Mutations in a minibinder against fungal nuclear transport factor 2

The target is nuclear transport factor 2 from fungi.

Target sequence: MSMSMANLGPVVDQFIGFYYPTFATSRAALSILYRDTSLLSWEGSQFRGSAAIIEKLASLPFQSVSHRVATQDFQPGNDYFLITITGQLLVDGESNPQFFAQTFVLKSDAGVFYISNEVFRLVYG

Starting binder sequence: SDDEADAALMFAMQFVILRLLLKLIKKAGFSDDDLEEVVEEVRGMYKDRLNPEQFKRMVALVRALAAAVDKERPRFLALEARRRRRRRRRRRR

Co-folded model of the target and the binder:
Amino acid sequence: MSMSMANLGPVVDQFIGFYYPTFATSRAALSILYRDTSLLSWEGSQFRGSAAIIEKLASLPFQSVSHRVATQDFQPGNDYFLITITGQLLVDGESNPQFFAQTFVLKSDAGVFYISNEVFRLVYG
Amino acid sequence: SDDEADAALMFAMQFVILRLLLKLIKKAGFSDDDLEEVVEEVRGMYKDRLNPEQFKRMVALVRALAAAVDKERPRFLALEARRRRRRRRRRRR
């Protein structure tokens, strides 16, 4: 499954427009995007599989969170999409945002896309 | 190409479909009527511009995603119950 760069921009917006609002409002529902083979690196700690990944995300100490996407980059591949995001994370009404970088690799399984790999890092000045 | 456009369409439709299914996640499961409602809403969003093969693939995608949501529903509800209890404890402060 290959796509041209011209076709991916609006498509990636659909993924991002699902992922970040769901992370903020119904984070546990993201479990449907992960498989037993999925890997998450969160600030250097690694989690494998849908159950461990969702338990980590659900355990994060955010009462409220929102994402402001600054840049998005994507590369299509044979049977995968690479997506890299930079932006700002606003947590619990804090006035100072935290910068972050996040990378996703999405793979197709029988026509259904899932997150195969994900890396999240806070970025310090 | 036509293959690239089809892949982009299926990718985008997945997240449209997931948003619709998640509105119904608190039901005990998805009935055939629920899935037909989702199919018809997606068809309307694309103004009936899906060709027959694309429509068939969309219906298959709805069914696959619904099965995935059904499988994950118990874990979702358990985690949401934990989140609600945590929010209530913090309000008591």
């Amino acid at each position: 499954m290959s796509m041209s760069m011209a076709n991916l921009g609006p498509v990636v917006d659909q993924f991002i427009g699902f992922y970040y609002p769901t992370f903020a409002t119904s984070r546990a529902a993201l479990s449907i995007l992960y498989r037993d083979t999925s890997l998450l690196s969160w600030e250097g700690s690694q989690f494998r599989g849908s159950a461990a990944i969702i338990e980590k995300l659900a355990s994060l100490p955010f009462q409220s969170v929102s994402h402001r996407v600054a840049t998005q980059d994507f590369q299509p591949g044979n049977d995968y999409f690479l997506i890299t995001i930079t932006g700002q994370l606003l947590v619990d009404g804090e006035s100072n945002p935290q910068f972050f970088a996040q990378t996703f690799v999405l793979k197709s399984d029988a026509g259904v896309f899932y997150i195969s790999n994900e890396v999240f890092r806070l970025v310090y000045g | 190409s036509d293959d690239e456009a089809d892949a982009a369409l299926m990718f985008a439709m997945q997240f449209v479909i997931l948003r619709l299914l998640l509105k119904l996640i608190k039901k005990a499961g998805f009935s055939d009527d629920d899935l037909e409602e989702v199919v018809e809403e997606v068809r309307g969003m694309y103004k009936d511009r899906l060709n027959p093969e694309q429509f068939k693939r969309m219906v298959a995608l709805v069914r696959a995603l619904a099965a995935a949501v059904d499988k994950e529903r118990p874990r979702f509800l358990a985690l949401e119950a934990r989140r609600r209890r945590r929010r209530r404890r913090r309000r008591r402060r």

All structures and binding effects described here are computed predictions, and none comes from an experiment.

The first candidate applies R75F + R83E to binder helix 3, with the starting design as the reference. R75 hydrogen-bonds to target S50 and contacts A51, while R83 has no steady partner. The sequence containing both mutations is predicted to bind about as tightly as the reference. F75 rests against target S31 and I54, and E83 grazes A58. The new ring contacts may compensate for the lost hydrogen bond.

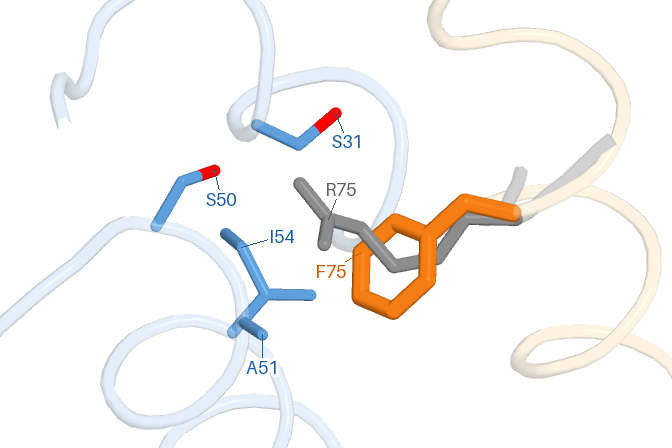
R75F with target S31, S50, A51 and I54 in blue, the old side chain in gray and the new one in orange. In every panel, a dashed line is a polar contact in that particular model; the text follows the consensus of the predictions, so the two can differ.

Q14W + F15S alters binder helix 1. Binder Q14 lies against target F113 and hydrogen-bonds to its backbone, and binder F15 contacts target Q14, F15 and F18. The model expects binding to fall sharply. It cannot place this binder reliably, so the new contacts are unknown. Losing a backbone bond or an aromatic anchor could each be responsible.

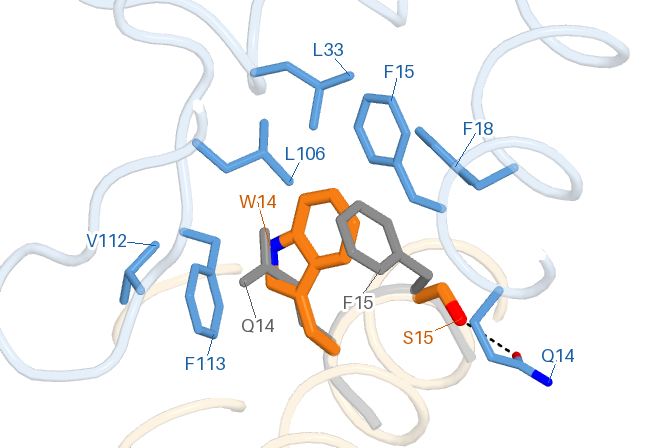
Q14W + F15S with target Q14, F15, F18 and F113.

F11G + F15Y + R75F changes binder F15 and R75 along with F11, which sits in helix 1 against target V11, F15, F81, L106 and F113. Predicted engagement of the target persists about unchanged. G11 only brushes target V11 and F113, Y15 keeps the partners of the phenylalanine, and F75 again meets S31 and I54. Binder Q14 gains contact with target V112. Despite its many neighbors, the ring at position 11 appears dispensable.

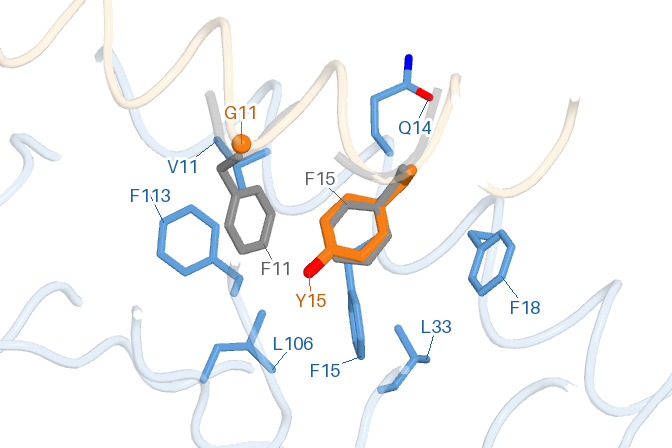
F15Y + F11G with target V11, Q14, F15, F18 and F113.

F11I + R86Y replaces that ring with a branched side chain and removes a helix 3 arginine that grazes target A58. This variant is expected to bind about as strongly as the reference. I11 retains target V11 and F113, Y86 finds no steady partner, and binder Q14 again reaches target V112. A smaller nonpolar residue seems sufficient at position 11.

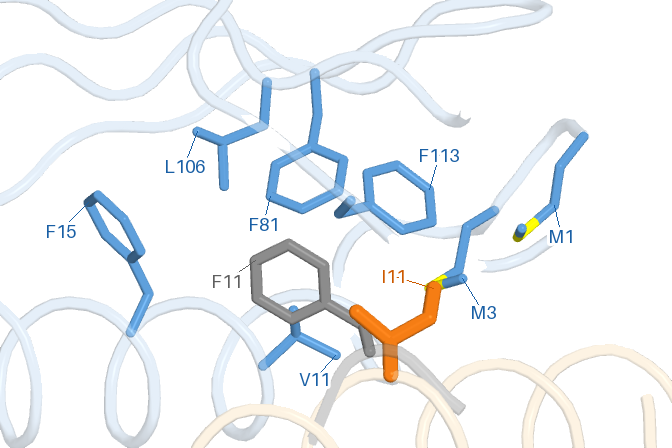
F11I with target V11, F15, F81, L106 and F113.

Q14R + E80Q replaces the glutamine bonded to the target F113 backbone and a helix 3 glutamate lightly touching target S26. The variant is predicted to engage the target far less strongly than the reference does. R14 bonds instead to the backbone of target G111 and contacts V112, while Q80 skims S26 and A28. Because position 80 contributes little contact, the likelier cause is the loss of glutamine's fit against target F113.

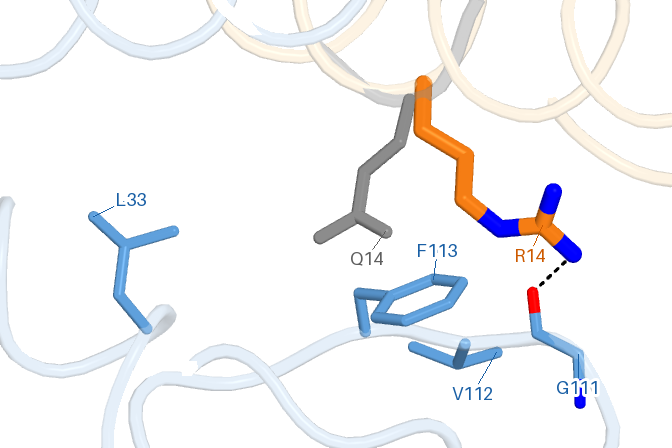
Q14R with target G111, V112 and F113.

V69L + L79A + R87Y lies entirely in helix 3, where V69 contacts target I32, L79 contacts A28 and R87 grazes Q63. The sequence containing these mutations is predicted to bind with roughly unchanged tightness. L69 keeps target I32, A79 nearly loses A28, and Y87 settles against Q63. Either the gain and loss offset each other or neither matters much.

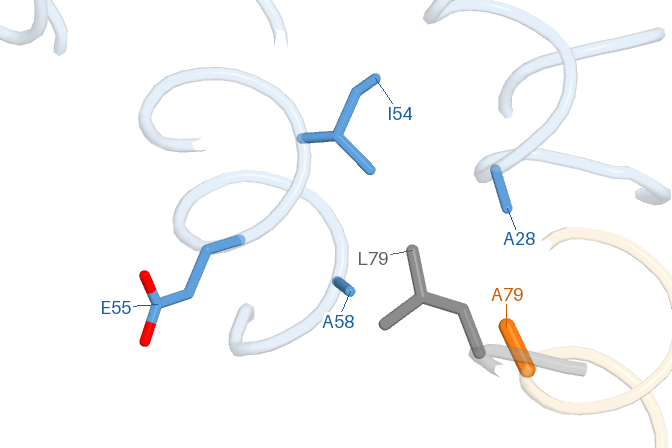
L79A with target A28, I54, E55 and A58.

E4S + F11I + R19H changes three helix 1 residues. Besides F11, it replaces E4, which skims target S2, S4 and N7, and R19, which hydrogen-bonds to target Q14 and contacts F18. The model expects binding to fall. S4 of the binder has no steady partner, I11 touches target V11, F81 and F113, and H19 only brushes F18. Binder L65 gains target V112. Since F11I was tolerated earlier, the lost arginine contacts are a plausible cause, although E4S may contribute.

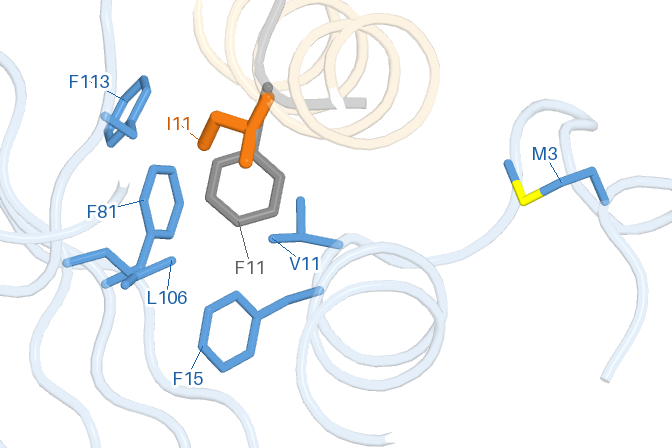
F11I with target V11, F81, L106 and F113.

A5D + L22Y + E72W spans helices 1 and 3. A5 grazes target N7, L22 contacts F18 and A29, and E72 hydrogen-bonds to S31 beside I32. Computed engagement stays about level. Y22 keeps both partners and adds a hydrogen bond to the target A29 backbone, whereas W72 lies against S31 and I32 without one. D5 has no steady contact, and binder A8 gains target M5. Positions 22 and 72 appear to have room for rings, with no net benefit here.

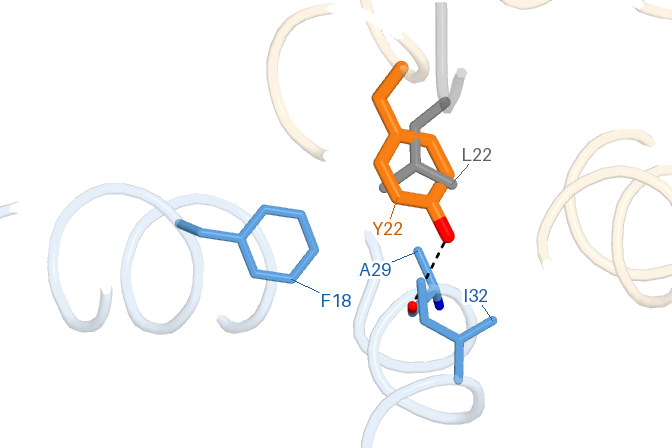
L22Y with target F18, A29 and I32.

E80T + R87Y replaces two helix 3 residues that lightly touch target S26 and Q63, respectively. This variant is expected to bind about as strongly as the reference. Neither new residue has a steady partner, and the binder shifts. Binder A7 gains target F81 and R75 gains A28 and a bond to S31, while L18, L22 and L79 lose target I32, F18 and A28, respectively. These exchanges may roughly balance.

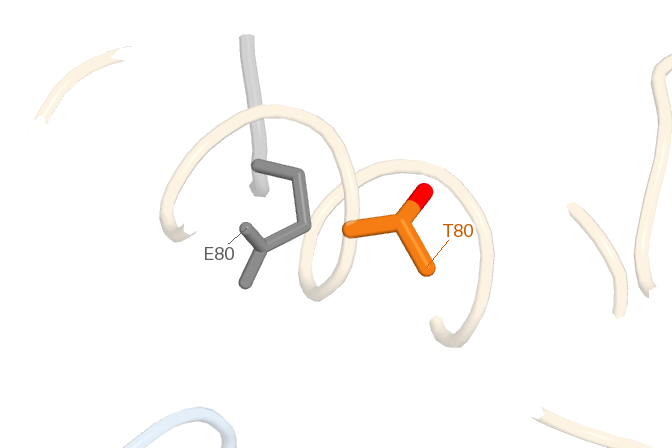
E80T, with the old binder laid onto the new pose and no target residue close enough to be drawn.

E4Q + Q14L + L65W changes binder Q14, bonded to target F113, and two residues with faint contacts: E4 near the target's N-terminus and L65 near V112 from helix 3. The variant is predicted to engage the target much less strongly than the reference does. No reliable placement emerges. Leucine's side chain cannot hydrogen-bond, and the result fits the other Q14 replacements, although bulk at position 65 could also interfere.

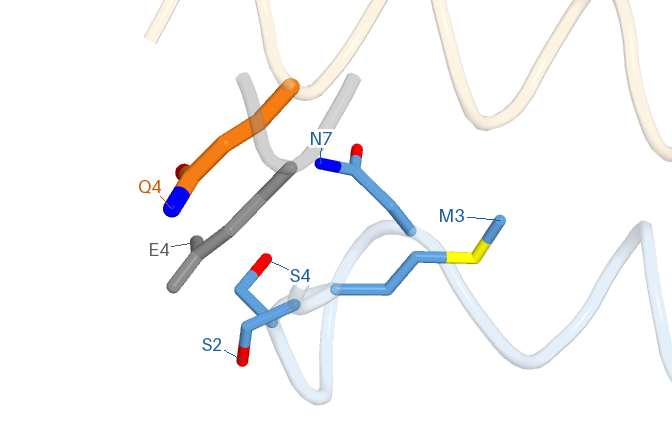
E4Q with target S2, M3, S4 and N7.

A8Y + F11W + E72Y introduces three large rings. Binder A8 grazes target M3, N7 and V11, F11 occupies the neighboring nonpolar patch, and E72 bonds to target S31. The sequence containing them is predicted to bind far more loosely. Y8 contacts target M3, N7 and L8, W11 keeps V11, F81 and F113, and Y72 meets S31 and I32. Binder Q14 gains target V112. The contacts do not explain the drop, but a ring was tolerated at position 72, so crowding at 8 and 11 is plausible.

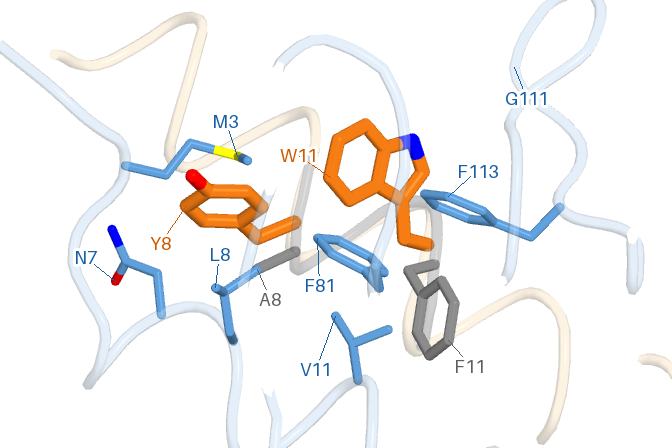
F11W + A8Y with target M3, N7, L8, V11, F81 and F113.

A64Q + R83E + R90S returns to helix 3. A64 grazes target V112, R83 has no steady partner, and R90 hydrogen-bonds to target Q63. The model expects binding to rise, and this candidate becomes the reference. Q64 bonds to the backbone of target A110, E83 has no firm contact, and S90 only brushes Q63. Binder F11 trades target F81 and L106 for S108, G111 and V112. Glutamine's reach to the loop backbone may help, but no variant isolates it.

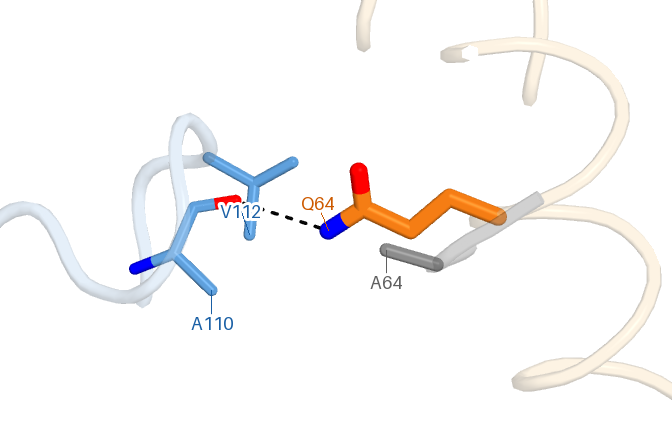
A64Q with target A110 and V112.

F11A + F76I is built on this new reference, where F11 contacts target M1, M3, V11, S108 and G111 through F113, and F76 in helix 3 contacts S26, A28 and A29. Predicted engagement intensifies, and both mutations are carried forward as the reference. A11 keeps target M3, V11 and F113, and I76 keeps A28 and A29. Binder Q64 and L65 gain target V112 and L22 gains I32, while binder F15 loses target F113 and A68 loses I32. Smaller side chains may let both helices seat better, though their separate effects are unknown.

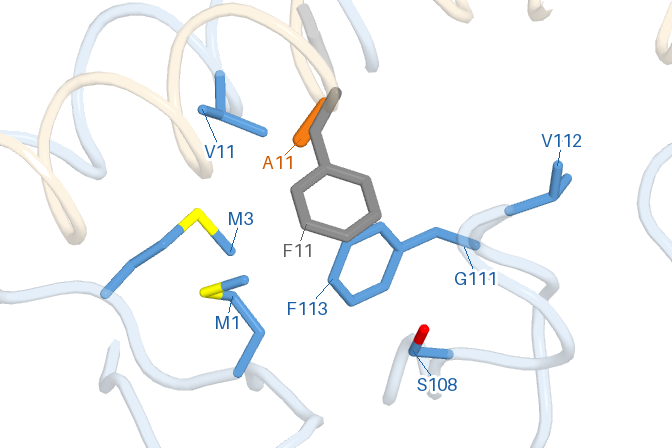
F11A with target M3, V11, V112 and F113.

A11E + V69I replaces the alanine against target M3, V11 and F113 and the valine against target I32. This variant is predicted to bind less strongly than the reference. E11 loses target V11, while I69 keeps I32. Binder A8 loses target M3, and binder F15 regains target F113. A charge among nonpolar side chains is the likelier liability, since the similarly conservative V69L was tolerated.

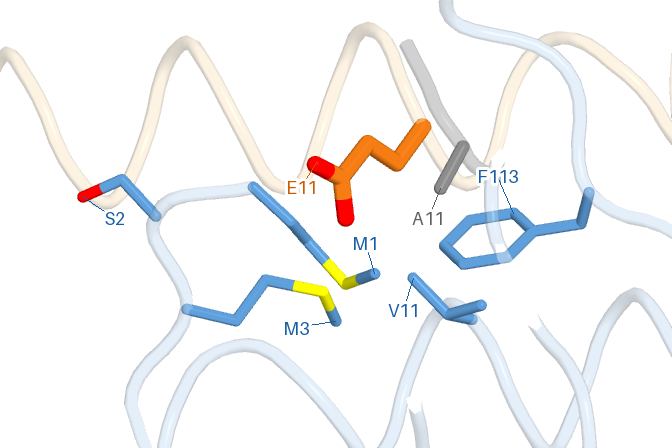
A11E with target M3, V11 and F113.

A5K + V16I changes helix 1, where A5 grazes target N7 and V16 contacts target Q14. The variant is predicted to engage the target about as strongly as the reference does. Both replacements keep the same contacts, suggesting that the added atoms find little to do.

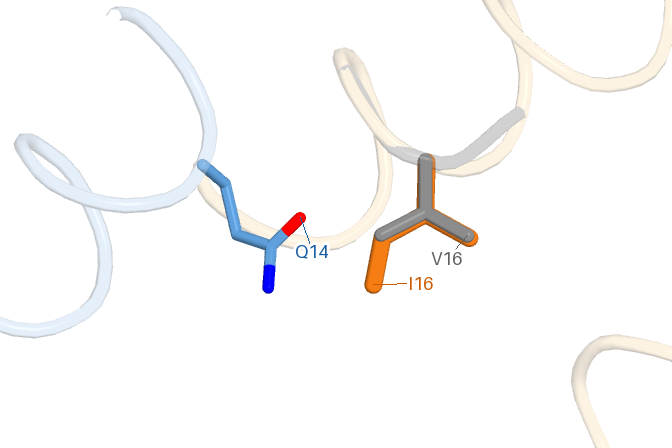
V16I with target Q14.

L18V + I76Y + E83W replaces L18 against target F18 and I32, I76 against A28 and A29, and E83, which skims A58 and F62. The sequence containing these mutations is predicted to bind more loosely. Y76 keeps its partners and adds a bond to target S26, and W83 meets T25 and R27. However, V18 and L22 lose target I32, binder F15 trades target F18 for L33, and V16 loses target Q14. Disturbed nonpolar packing along helix 1 may outweigh the additions.

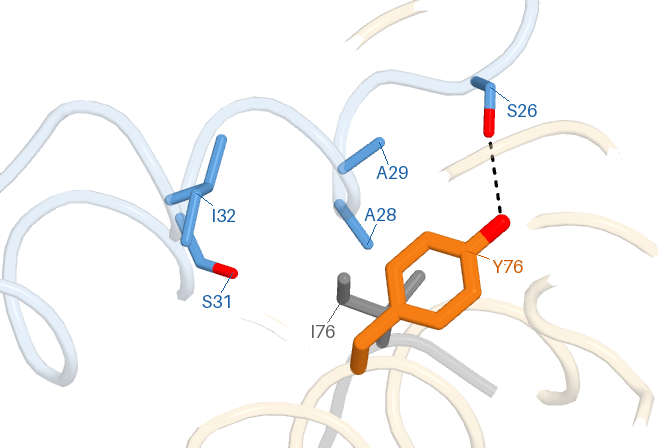
I76Y with target S26, A28 and A29.

V16I + E72K + R86L changes V16 beside target Q14, E72 bonded to S31, and R86 grazing A58. The model expects binding to hold. I16 keeps its partner and L86 has none, while K72 bonds to target S50 and the S31 backbone and still contacts I32. Binder R75 and E83 form salt bridges with target E55 and R27, respectively, and R87 bonds to the Q63 backbone. Meanwhile, R75 leaves target S50 and A51, and Q64 loses its A110 bond. The polar contacts seem to rearrange without net gain.

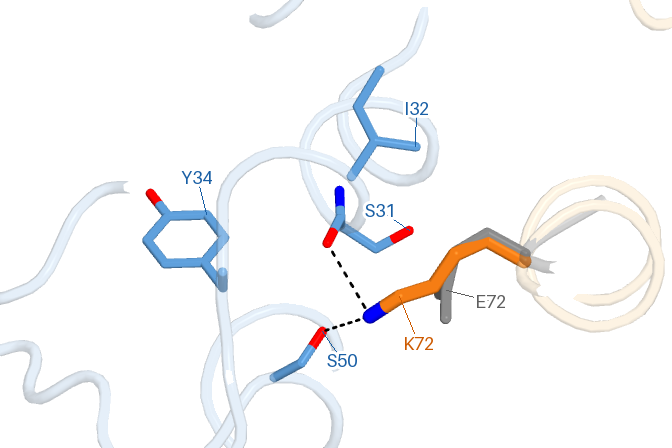
E72K with target S31, I32 and S50.

The best design carries F11A + A64Q + F76I + R83E + R90S. It is predicted to bind better than the starting design, with a confidently modelled interface.

Final binder sequence: SDDEADAALMAAMQFVILRLLLKLIKKAGFSDDDLEEVVEEVRGMYKDRLNPEQFKRMVALVRQLAAAVDKERPRILALEARERRRRRRSRRR

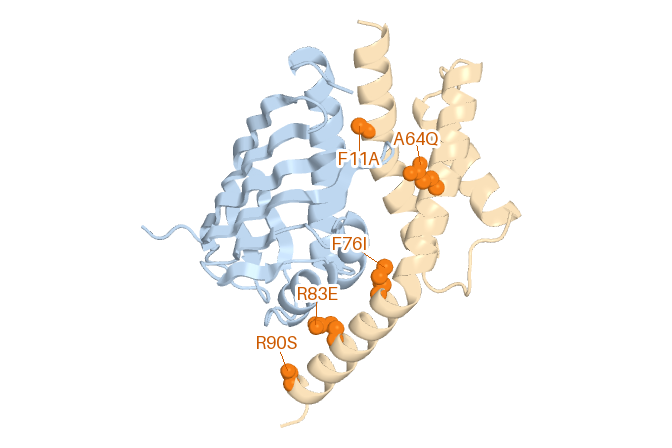
The final complex, with the target in pale blue, the binder in pale orange and side chains that differ from the start as orange spheres.

The predictions favor a helix 1 with glutamine at position 14, bonded to the target F113 backbone, an aromatic residue at 15, and leucine at 18 against target F18 and I32. Position 22 covers target F18 and A29 with leucine or tyrosine, and alanine suffices at 11. On helix 3, they favor glutamine at 64 near target A110 and V112, and aliphatic residues at 69 against I32 and at 76 against A28 and A29. Positions 72 and 75 accept polar or aromatic side chains, and binder R82 pairs with target E55 but is never varied. Because every candidate combines mutations, these assignments remain inferences. The predictions argue against replacing binder Q14, adding large rings at 8 and 11 together, or placing a negative charge at 11, and more tentatively against shortening binder F15, L18 or R19.